# A nanobody against a cyclic nucleotide-binding domain

A phenylalanine stands out in the site studied here, on a loop that continues through glycine, glutamate, proline and aspartate. The target is a cyclic nucleotide-binding domain-containing protein from Thermotogota, possibly just one domain of it, and the binder is a 113-residue nanobody. All structures and outcomes are computed, and none is measured in an experiment.

Target: MAPAGSDHKRCEDGEILFFQGEPDNRLYRLEGGTILLYIMFQKPKIISIVKESRFFGFAPICTGYHLYNAEVVGAARVEIFEYDPQEHAFQDTYYAGIFHDLKQFCREKLWGKPETEETEMWRLVSDLKAFKESFLVRFFPFQTVISTLKTWVSEGKLQQDQSKGSYRLVEER

Starting nanobody: EVQLVESGGGVVQPGGSLRLSCVASRIISSSSSMAWYRQTPGNQRDWLATIRKRDIRYYADSVKGRFTVSRDNAKNTVYLQMNSLRPEDTALYYCRDRSGNYWGQGTLVTVSS

The predicted pose of the binder on its target:
């Protein structure tokens, strides 16, 4: 499962590497930083967060187009592999890659009880470590964000940074 | 380091046509994957059309059959021919060099009677 050719790219906060529905013949590997995978319905829904070095963006190999958006959070370095769809053999391992990308979404639909907004929000902020309130309100209702963040700060789980609306996870070390 | 400049936007009646152009400031690399997107206020940009090497073309379902992407490599220009325009096509239209991840500033298309 190694596409031919590669290129290395530094990416800035908020840069969208690929859009939902967009055709592509490239596969991506995170070398450092954070990528948010999400889909747009009426509201954006988080699919997964890529924080470790791994491949992502597998869907076009199977479907010809991306099933979700990929957005850089903070900064990222990525390696980009271009393949020829006419020459690239279809393999079952690409389905595993798609499933890995959709892991969190599939947990909600396939593995068990739906998560509450608070639980989803905690997972997101735990992965990010540092974030802005304005980022969270893209994915969660405003009142839920405000009340939950206030509670987590009062419980000592978060601390507010010097910048207004910026927060950081409190680490016990 | 590549600058992209869109042009050709304007006001047109429903059913009308417009041709957008995207001119690059330098020769676009051999990757040559160029795409068009549009955006309405408060919404994320939507992908519309892509043209790849060997002029392989792709279209979003919403514009398939009405829009045609093309390019003239000698002029470093990519075009979007838009036919049978509808009011919902009103948006700011952007071109993008997907290989270098460069964006243009956009050109406004308004479809109204």
């Amino acid at each position: 499962m190694a596409p031919a050719g590669s290129d290395h790219k530094r990416c800035e906060d908020g840069e969208i590497l690929f859009f939902q529905g967009e055709p592509d013949n490239r596969l991506y590997r995170l070398e450092g930083g954070t990528i948010l995978l999400y889909i747009m319905f009426q509201k954006p829904k988080i699919i997964s967060i890529v924080k470790e070095s791994r491949f992502f963006g597998f869907a076009p190999i199977c479907t010809g187009y991306h099933l979700y958006n990929a957005e850089v959070v903070g900064a990222a370095r990525v390696e980009i592999f271009e393949y020829d769809p006419q020459e690239h053999a279809f393999q079952d391992t690409y389905y595993a890659g798609i499933f890995h990308d959709l892991k969190q979404f599939c947990r909600e639909k396939l593995w068990g009880k739906p998560e509450t907004e608070e639980t989803e929000m905690w997972r997101l902020v735990s992965d990010l470590k540092a974030f802005k309130e304005s980022f969270l309100v893209r994915f969660f209702p405003f009142q839920t964000v405000i009340s939950t963040l206030k509670t987590w700060v009062s419980e000592g789980k978060l601390q507010q940074d010097q910048s207004k609306g910026s927060y950081r996870l409190v680490e016990e070390r | 380091e590549v600058q992209l400049v869109e042009s050709g936007g304007g006001v047109v009646q429903p059913g009308g046509s417009l041709r957008l152009s995207c001119v690059a400031s330098r020769i676009i690399s051999s990757s040559s994957s160029m795409a068009w997107y549009r955006q309405t206020p408060g919404n994320q940009r939507d992908w519309l059309a892509t043209i790849r090497k060997r002029d392989i073309r792709y279209y979003a379902d919403s514009v398939k059959g009405r829009f045609t992407v093309s390019r003239d490599n000698a002029k470093n220009t990519v075009y979007l021919q838009m036919n049978s325009l509808r009011p919902e096509d009103t948006a700011l239209y952007y071109c993008r060099d997907r290989s270098g991840n460069y964006w243009g500033q956009g050109t406004l298309v308004t479809v109204s009677s």

Numbering is sequential along each chain, not by an antibody scheme. Substitutions are always in the binder, and each trial is compared with the best design so far. The starting design cannot be placed on the target with confidence.

## The binder's CDR3 loop

Problem 1. What does R to N at position 98 do?

Solution. The design ranks worse. A long, positive side chain becomes short and neutral, but neither version docks convincingly, so no contact can be blamed.

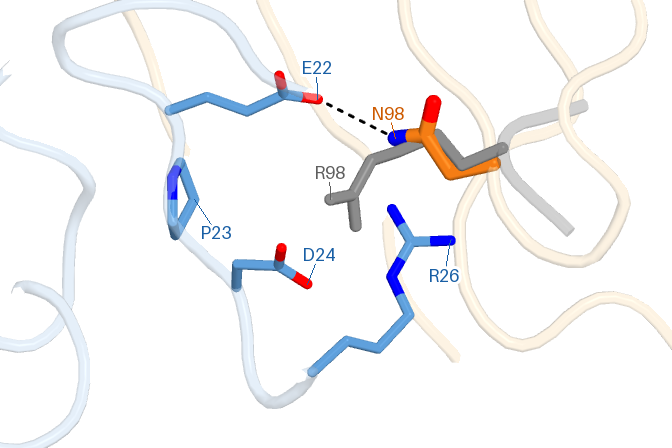
R to N at position 98 with target E22, P23, D24 and R26; in close-ups the old side chain is gray, the new one orange and the target's residues blue. Dashes in these pictures mark polar contacts in a single prediction; the discussion ignores those that don't recur across predictions.

Problem 2. How does R to T at position 98 fare?

Solution. The predicted effect is negative. Placement stays uncertain, though both results suggest that arginine's length or charge matters.

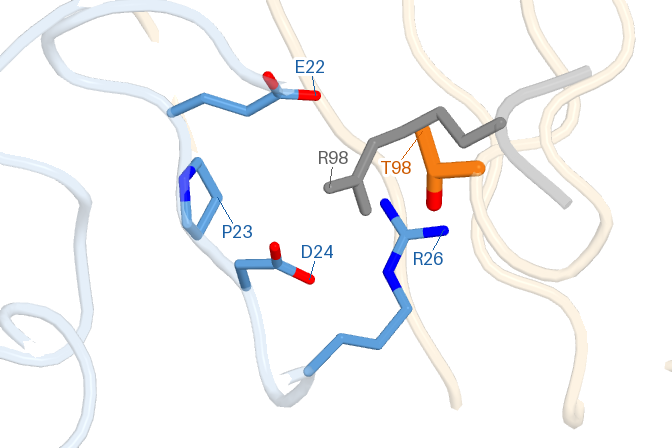
R to T at position 98, with target E22, D24 and R26.

Problem 3. What follows from N to S at position 101?

Solution. The ranking is essentially unchanged, and the substitution is dropped. One small polar residue replaces another, with no reliable pose for either.

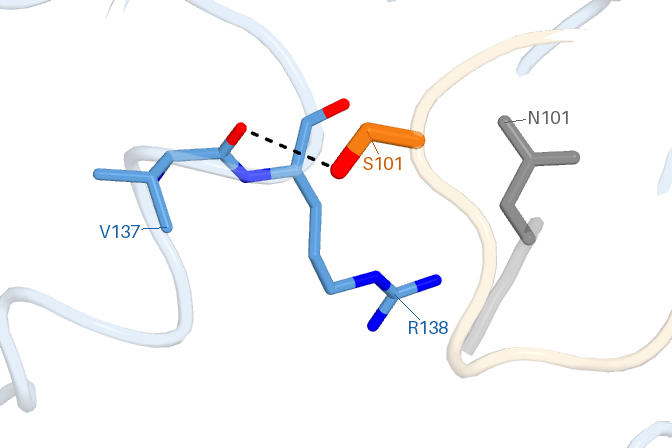
N to S at position 101, with target V137 and R138 and the old binder laid onto the new pose.

Problem 4. What about R to Y at position 96?

Solution. This is a predicted loss. An aromatic ring replaces a flexible, charged chain, but the docking is too uncertain to explain the result.

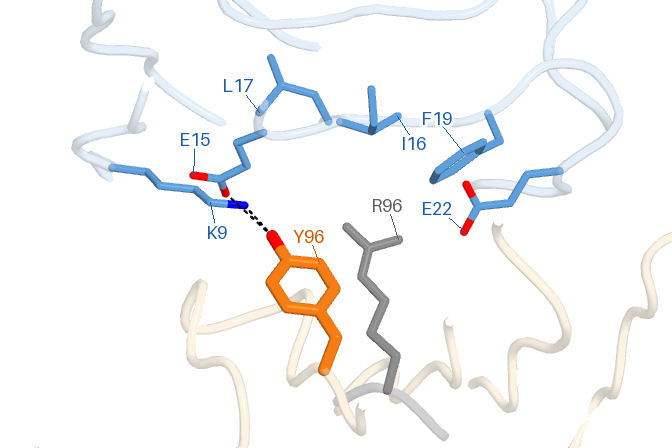
R to Y at position 96, with target K9, I16, L17 and F19.

## Across the three binding loops

Problem 5. How does S to T at position 33, in CDR1, compare?

Solution. It ranks better and is carried forward. The binder now has a credible pose, yet T33 makes no consistent contact with the target. Its extra methyl group may act indirectly, by steadying the loop.

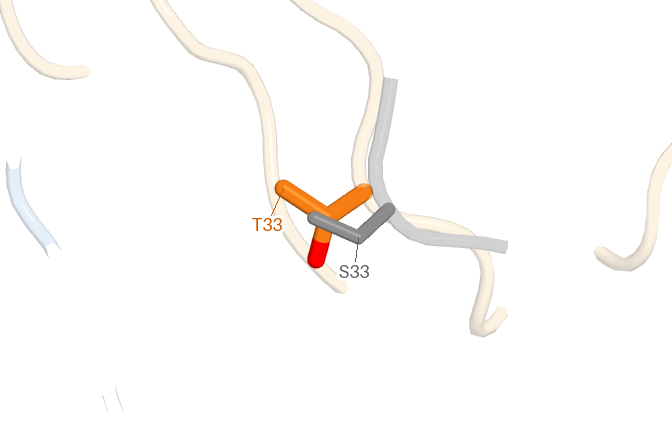
S to T at position 33, with no target residue close enough to be drawn.

Problem 6. With T33 in place, what does R to E at position 98 do?

Solution. The design is predicted to bind far worse. Binder R98 packs against target E22, forms salt bridges with E22 and D24, and hydrogen-bonds to Y28. It also makes a backbone hydrogen bond with target R26, despite their like charges. With glutamate the pose becomes unreliable, probably because an acid now faces two acids.

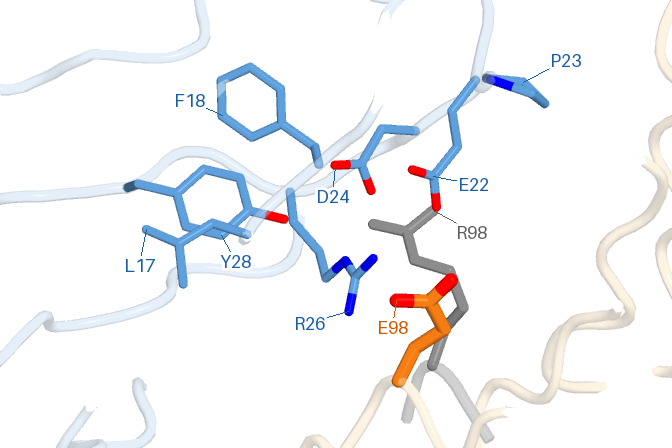
R to E at position 98, with target E22, D24, R26 and Y28.

Problem 7. What is the effect of T to V at position 50, in CDR2?

Solution. It is a large predicted loss. Binder T50 rests against target P23, and valine leaves no dependable pose. That packing does not explain the result, since the two side chains are similar in shape; the hydroxyl may matter within the binder.

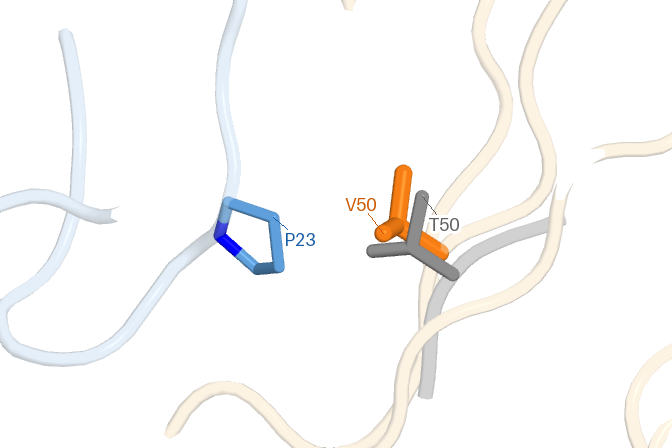
T to V at position 50, with target P23.

Problem 8. How does R to Y at position 98 rank?

Solution. Far worse, and the docking becomes uncertain. Tyrosine can pack and hydrogen-bond, but it cannot replace the salt bridges to target E22 and D24, which probably matter more than bulk.

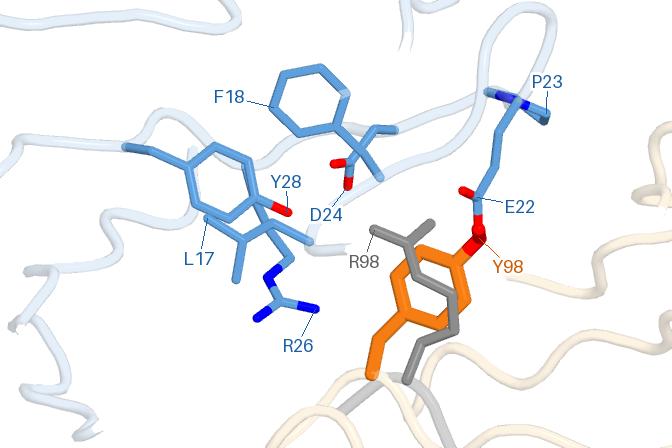
R to Y at position 98, with target E22, D24, R26 and Y28.

Problem 9. What comes of I to K at position 56, in CDR2, together with N to D at position 101?

Solution. The pair is superior by the score, and both are kept. Binder N101 packs on target K9 and hydrogen-bonds to E15, whereas D101 forms salt bridges with target K9 and R26. Binder R98 also gains a hydrogen bond to the backbone of target L17. Neither residue at position 56 touches the target consistently. Charge pairing is a plausible cause, but neither substitution is tested alone.

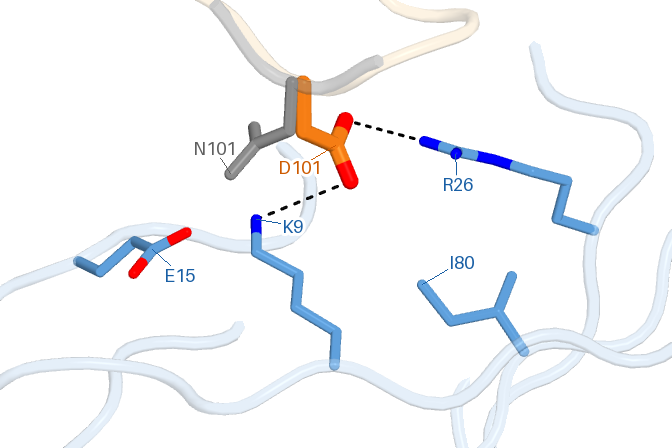
N to D at position 101, with target K9, E15 and R26.

Problem 10. What does A to L at position 35, in CDR1, do?

Solution. The predicted effect is strongly negative. Binder A35 only grazes target E22, and with leucine no trustworthy pose remains. There may be too little room for the larger side chain.

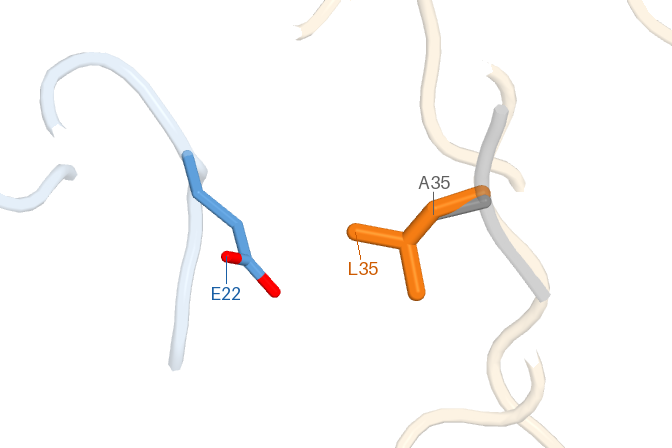
A to L at position 35, with target E22.

## Positions facing the target's charged residues

Problem 11. How do R to K at position 52, in CDR2, and D to Y at position 101 fare together?

Solution. They rank far worse, with no convincing pose. Binder R52 only brushes target D24 and N25, while D101 pairs with target K9 and R26. Losing the acid is the likelier cause, though the two effects cannot be separated.

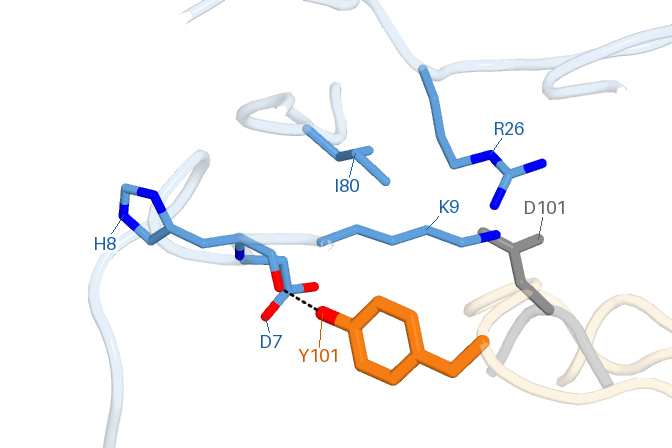
D to Y at position 101, with target K9 and R26.

Problem 12. What happens with R to K at position 98?

Solution. The design is inferior by the score. Lysine keeps the salt bridges to target E22 and D24 and gains a hydrogen bond to the P23 backbone, but loses those to Y28 and the L17 backbone. Binder D101 also loses its bridge to target R26 and sits near the like-charged E15. Arginine's branched tip, with several hydrogen-bond donors, seems to offer more than charge.

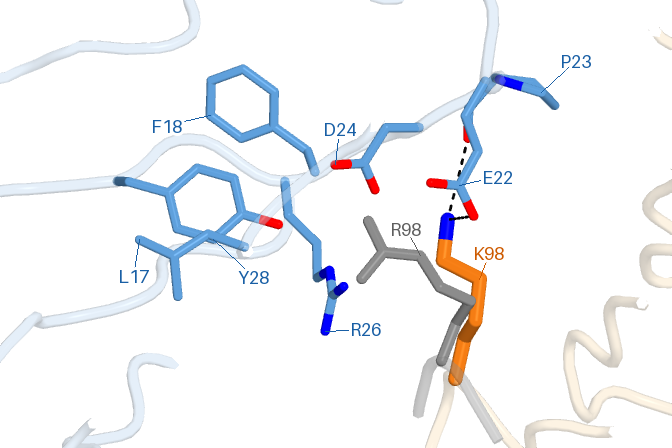
R to K at position 98, with target L17, E22, D24 and Y28.

Problem 13. What does D to M at position 101 do?

Solution. It brings a large predicted loss. The salt bridges to target K9 and R26 vanish and the binder docks differently, with M101 against target Y38, R138 and F139. The acid appears to help hold this design in place.

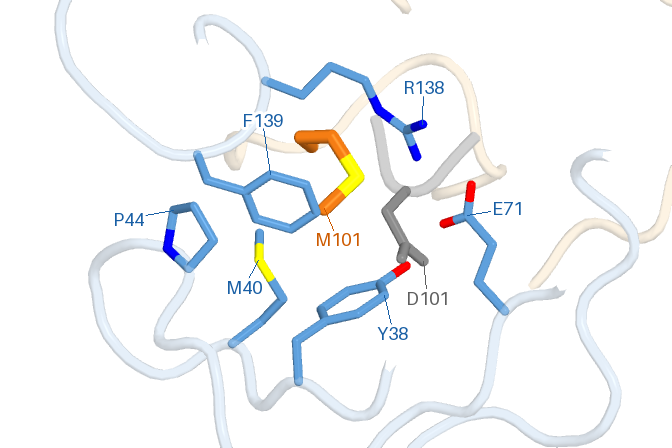
D to M at position 101, with target Y38, R138 and F139 and the old binder laid onto the new pose.

## CDR2 and its surroundings

Problem 14. How does R to P at position 52 compare?

Solution. It ranks worse. The faint contact with target D24 and N25 disappears. Binder R98 trades its hydrogen bond to the backbone of target L17 for one to that of P23, and binder D101 loses its bridge to target R26 and nears E15. Short, rigid proline may reshape the loop and shift the interface.

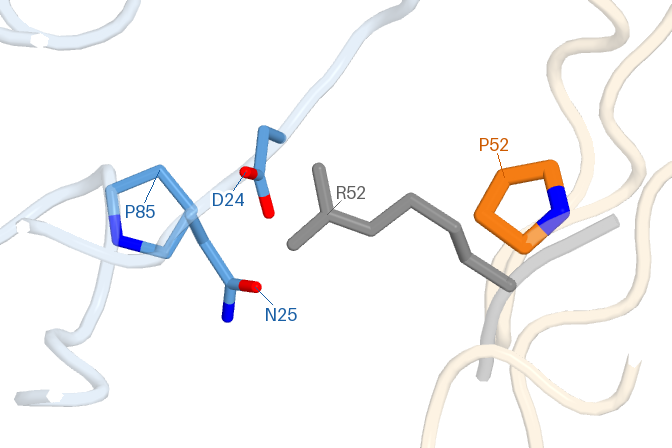
R to P at position 52, with target D24, N25 and P85.

Problem 15. What follows from A to P at position 35 with R to Q at position 52?

Solution. The pair is predicted to bind far worse, and its placement is unreliable. The original residues touch the target only lightly, so lost contacts explain little. Proline could disturb the binder's backbone, but glutamine's share is unknown.

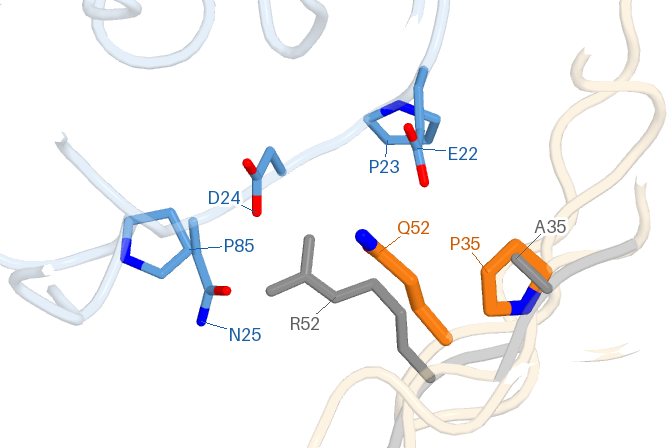
R to Q at position 52 and A to P at position 35, with target E22, D24 and N25.

Problem 16. What does R to M at position 52 do?

Solution. It gives a large predicted gain and is carried forward. Where arginine just brushes the target, methionine packs against P23, D24 and P85. A flexible, nonpolar chain probably suits the two proline rings. Binder K53 and R54 gain salt bridges to target D84, and binder Q44 packs on target I16. Binder W47 and R98 give up packing on target F19 and E22 respectively, while binder R96 moves away from the like-charged target K9.

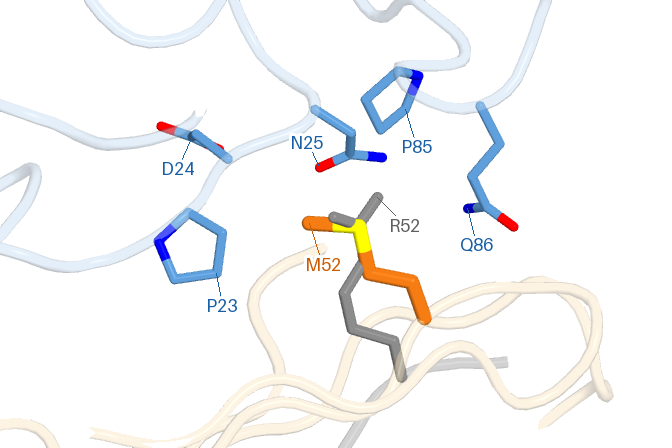
R to M at position 52, with target P23, D24 and P85.

Problem 17. How do M to K at position 52 and S to T at position 99, in CDR3, fare together?

Solution. They are far inferior by the score. Binder K52 packs only on target P23, while position 99 grazes target R26 either way. Both salt bridges to target D84 disappear, as does the hydrogen bond from binder Q44 to target N69. The packing of binder W47 and R98 returns, along with R96's closeness to target K9. This near reversal of the previous trial points to position 52, without isolating it.

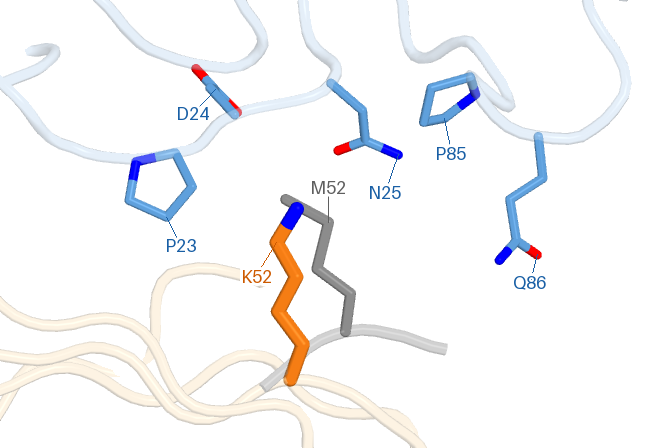
M to K at position 52, with target P23, D24 and P85.

## The whole interface

The best design overall comes from trial 16 and carries T33, M52, K56 and D101. It ranks far better than the start, and its interface is predicted with confidence.

Final nanobody: EVQLVESGGGVVQPGGSLRLSCVASRIISSSSTMAWYRQTPGNQRDWLATIMKRDKRYYADSVKGRFTVSRDNAKNTVYLQMNSLRPEDTALYYCRDRSGDYWGQGTLVTVSS

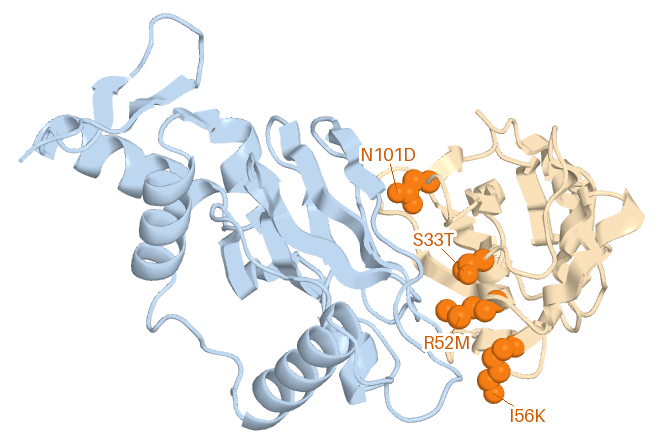
The final complex, with the target pale blue, the binder pale orange and side chains that differ from the start as orange spheres.

## What this target wants

The predictions favor matched charges in CDR3: arginine at binder position 98 for target E22, D24 and Y28, and aspartate at 101 for target K9 and R26. Arginine is also preferred to tyrosine at 96, where it hydrogen-bonds to the backbone of target I16 and L17.

In CDR2 they favor methionine at 52 against target P23 and P85, and threonine at 50 beside P23. In CDR1 they favor threonine at 33 and a small alanine at 35.

Other modelled contacts are never varied. Binder K53 and R54 pair with target D84, framework residues Y37, Q44, R45 and W103 pack around target F19, and binder W47 and Y58 lie against target P23.

The predictions argue against replacing R98, even with lysine, and against methionine at 101, proline at 52, valine at 50 and leucine at 35.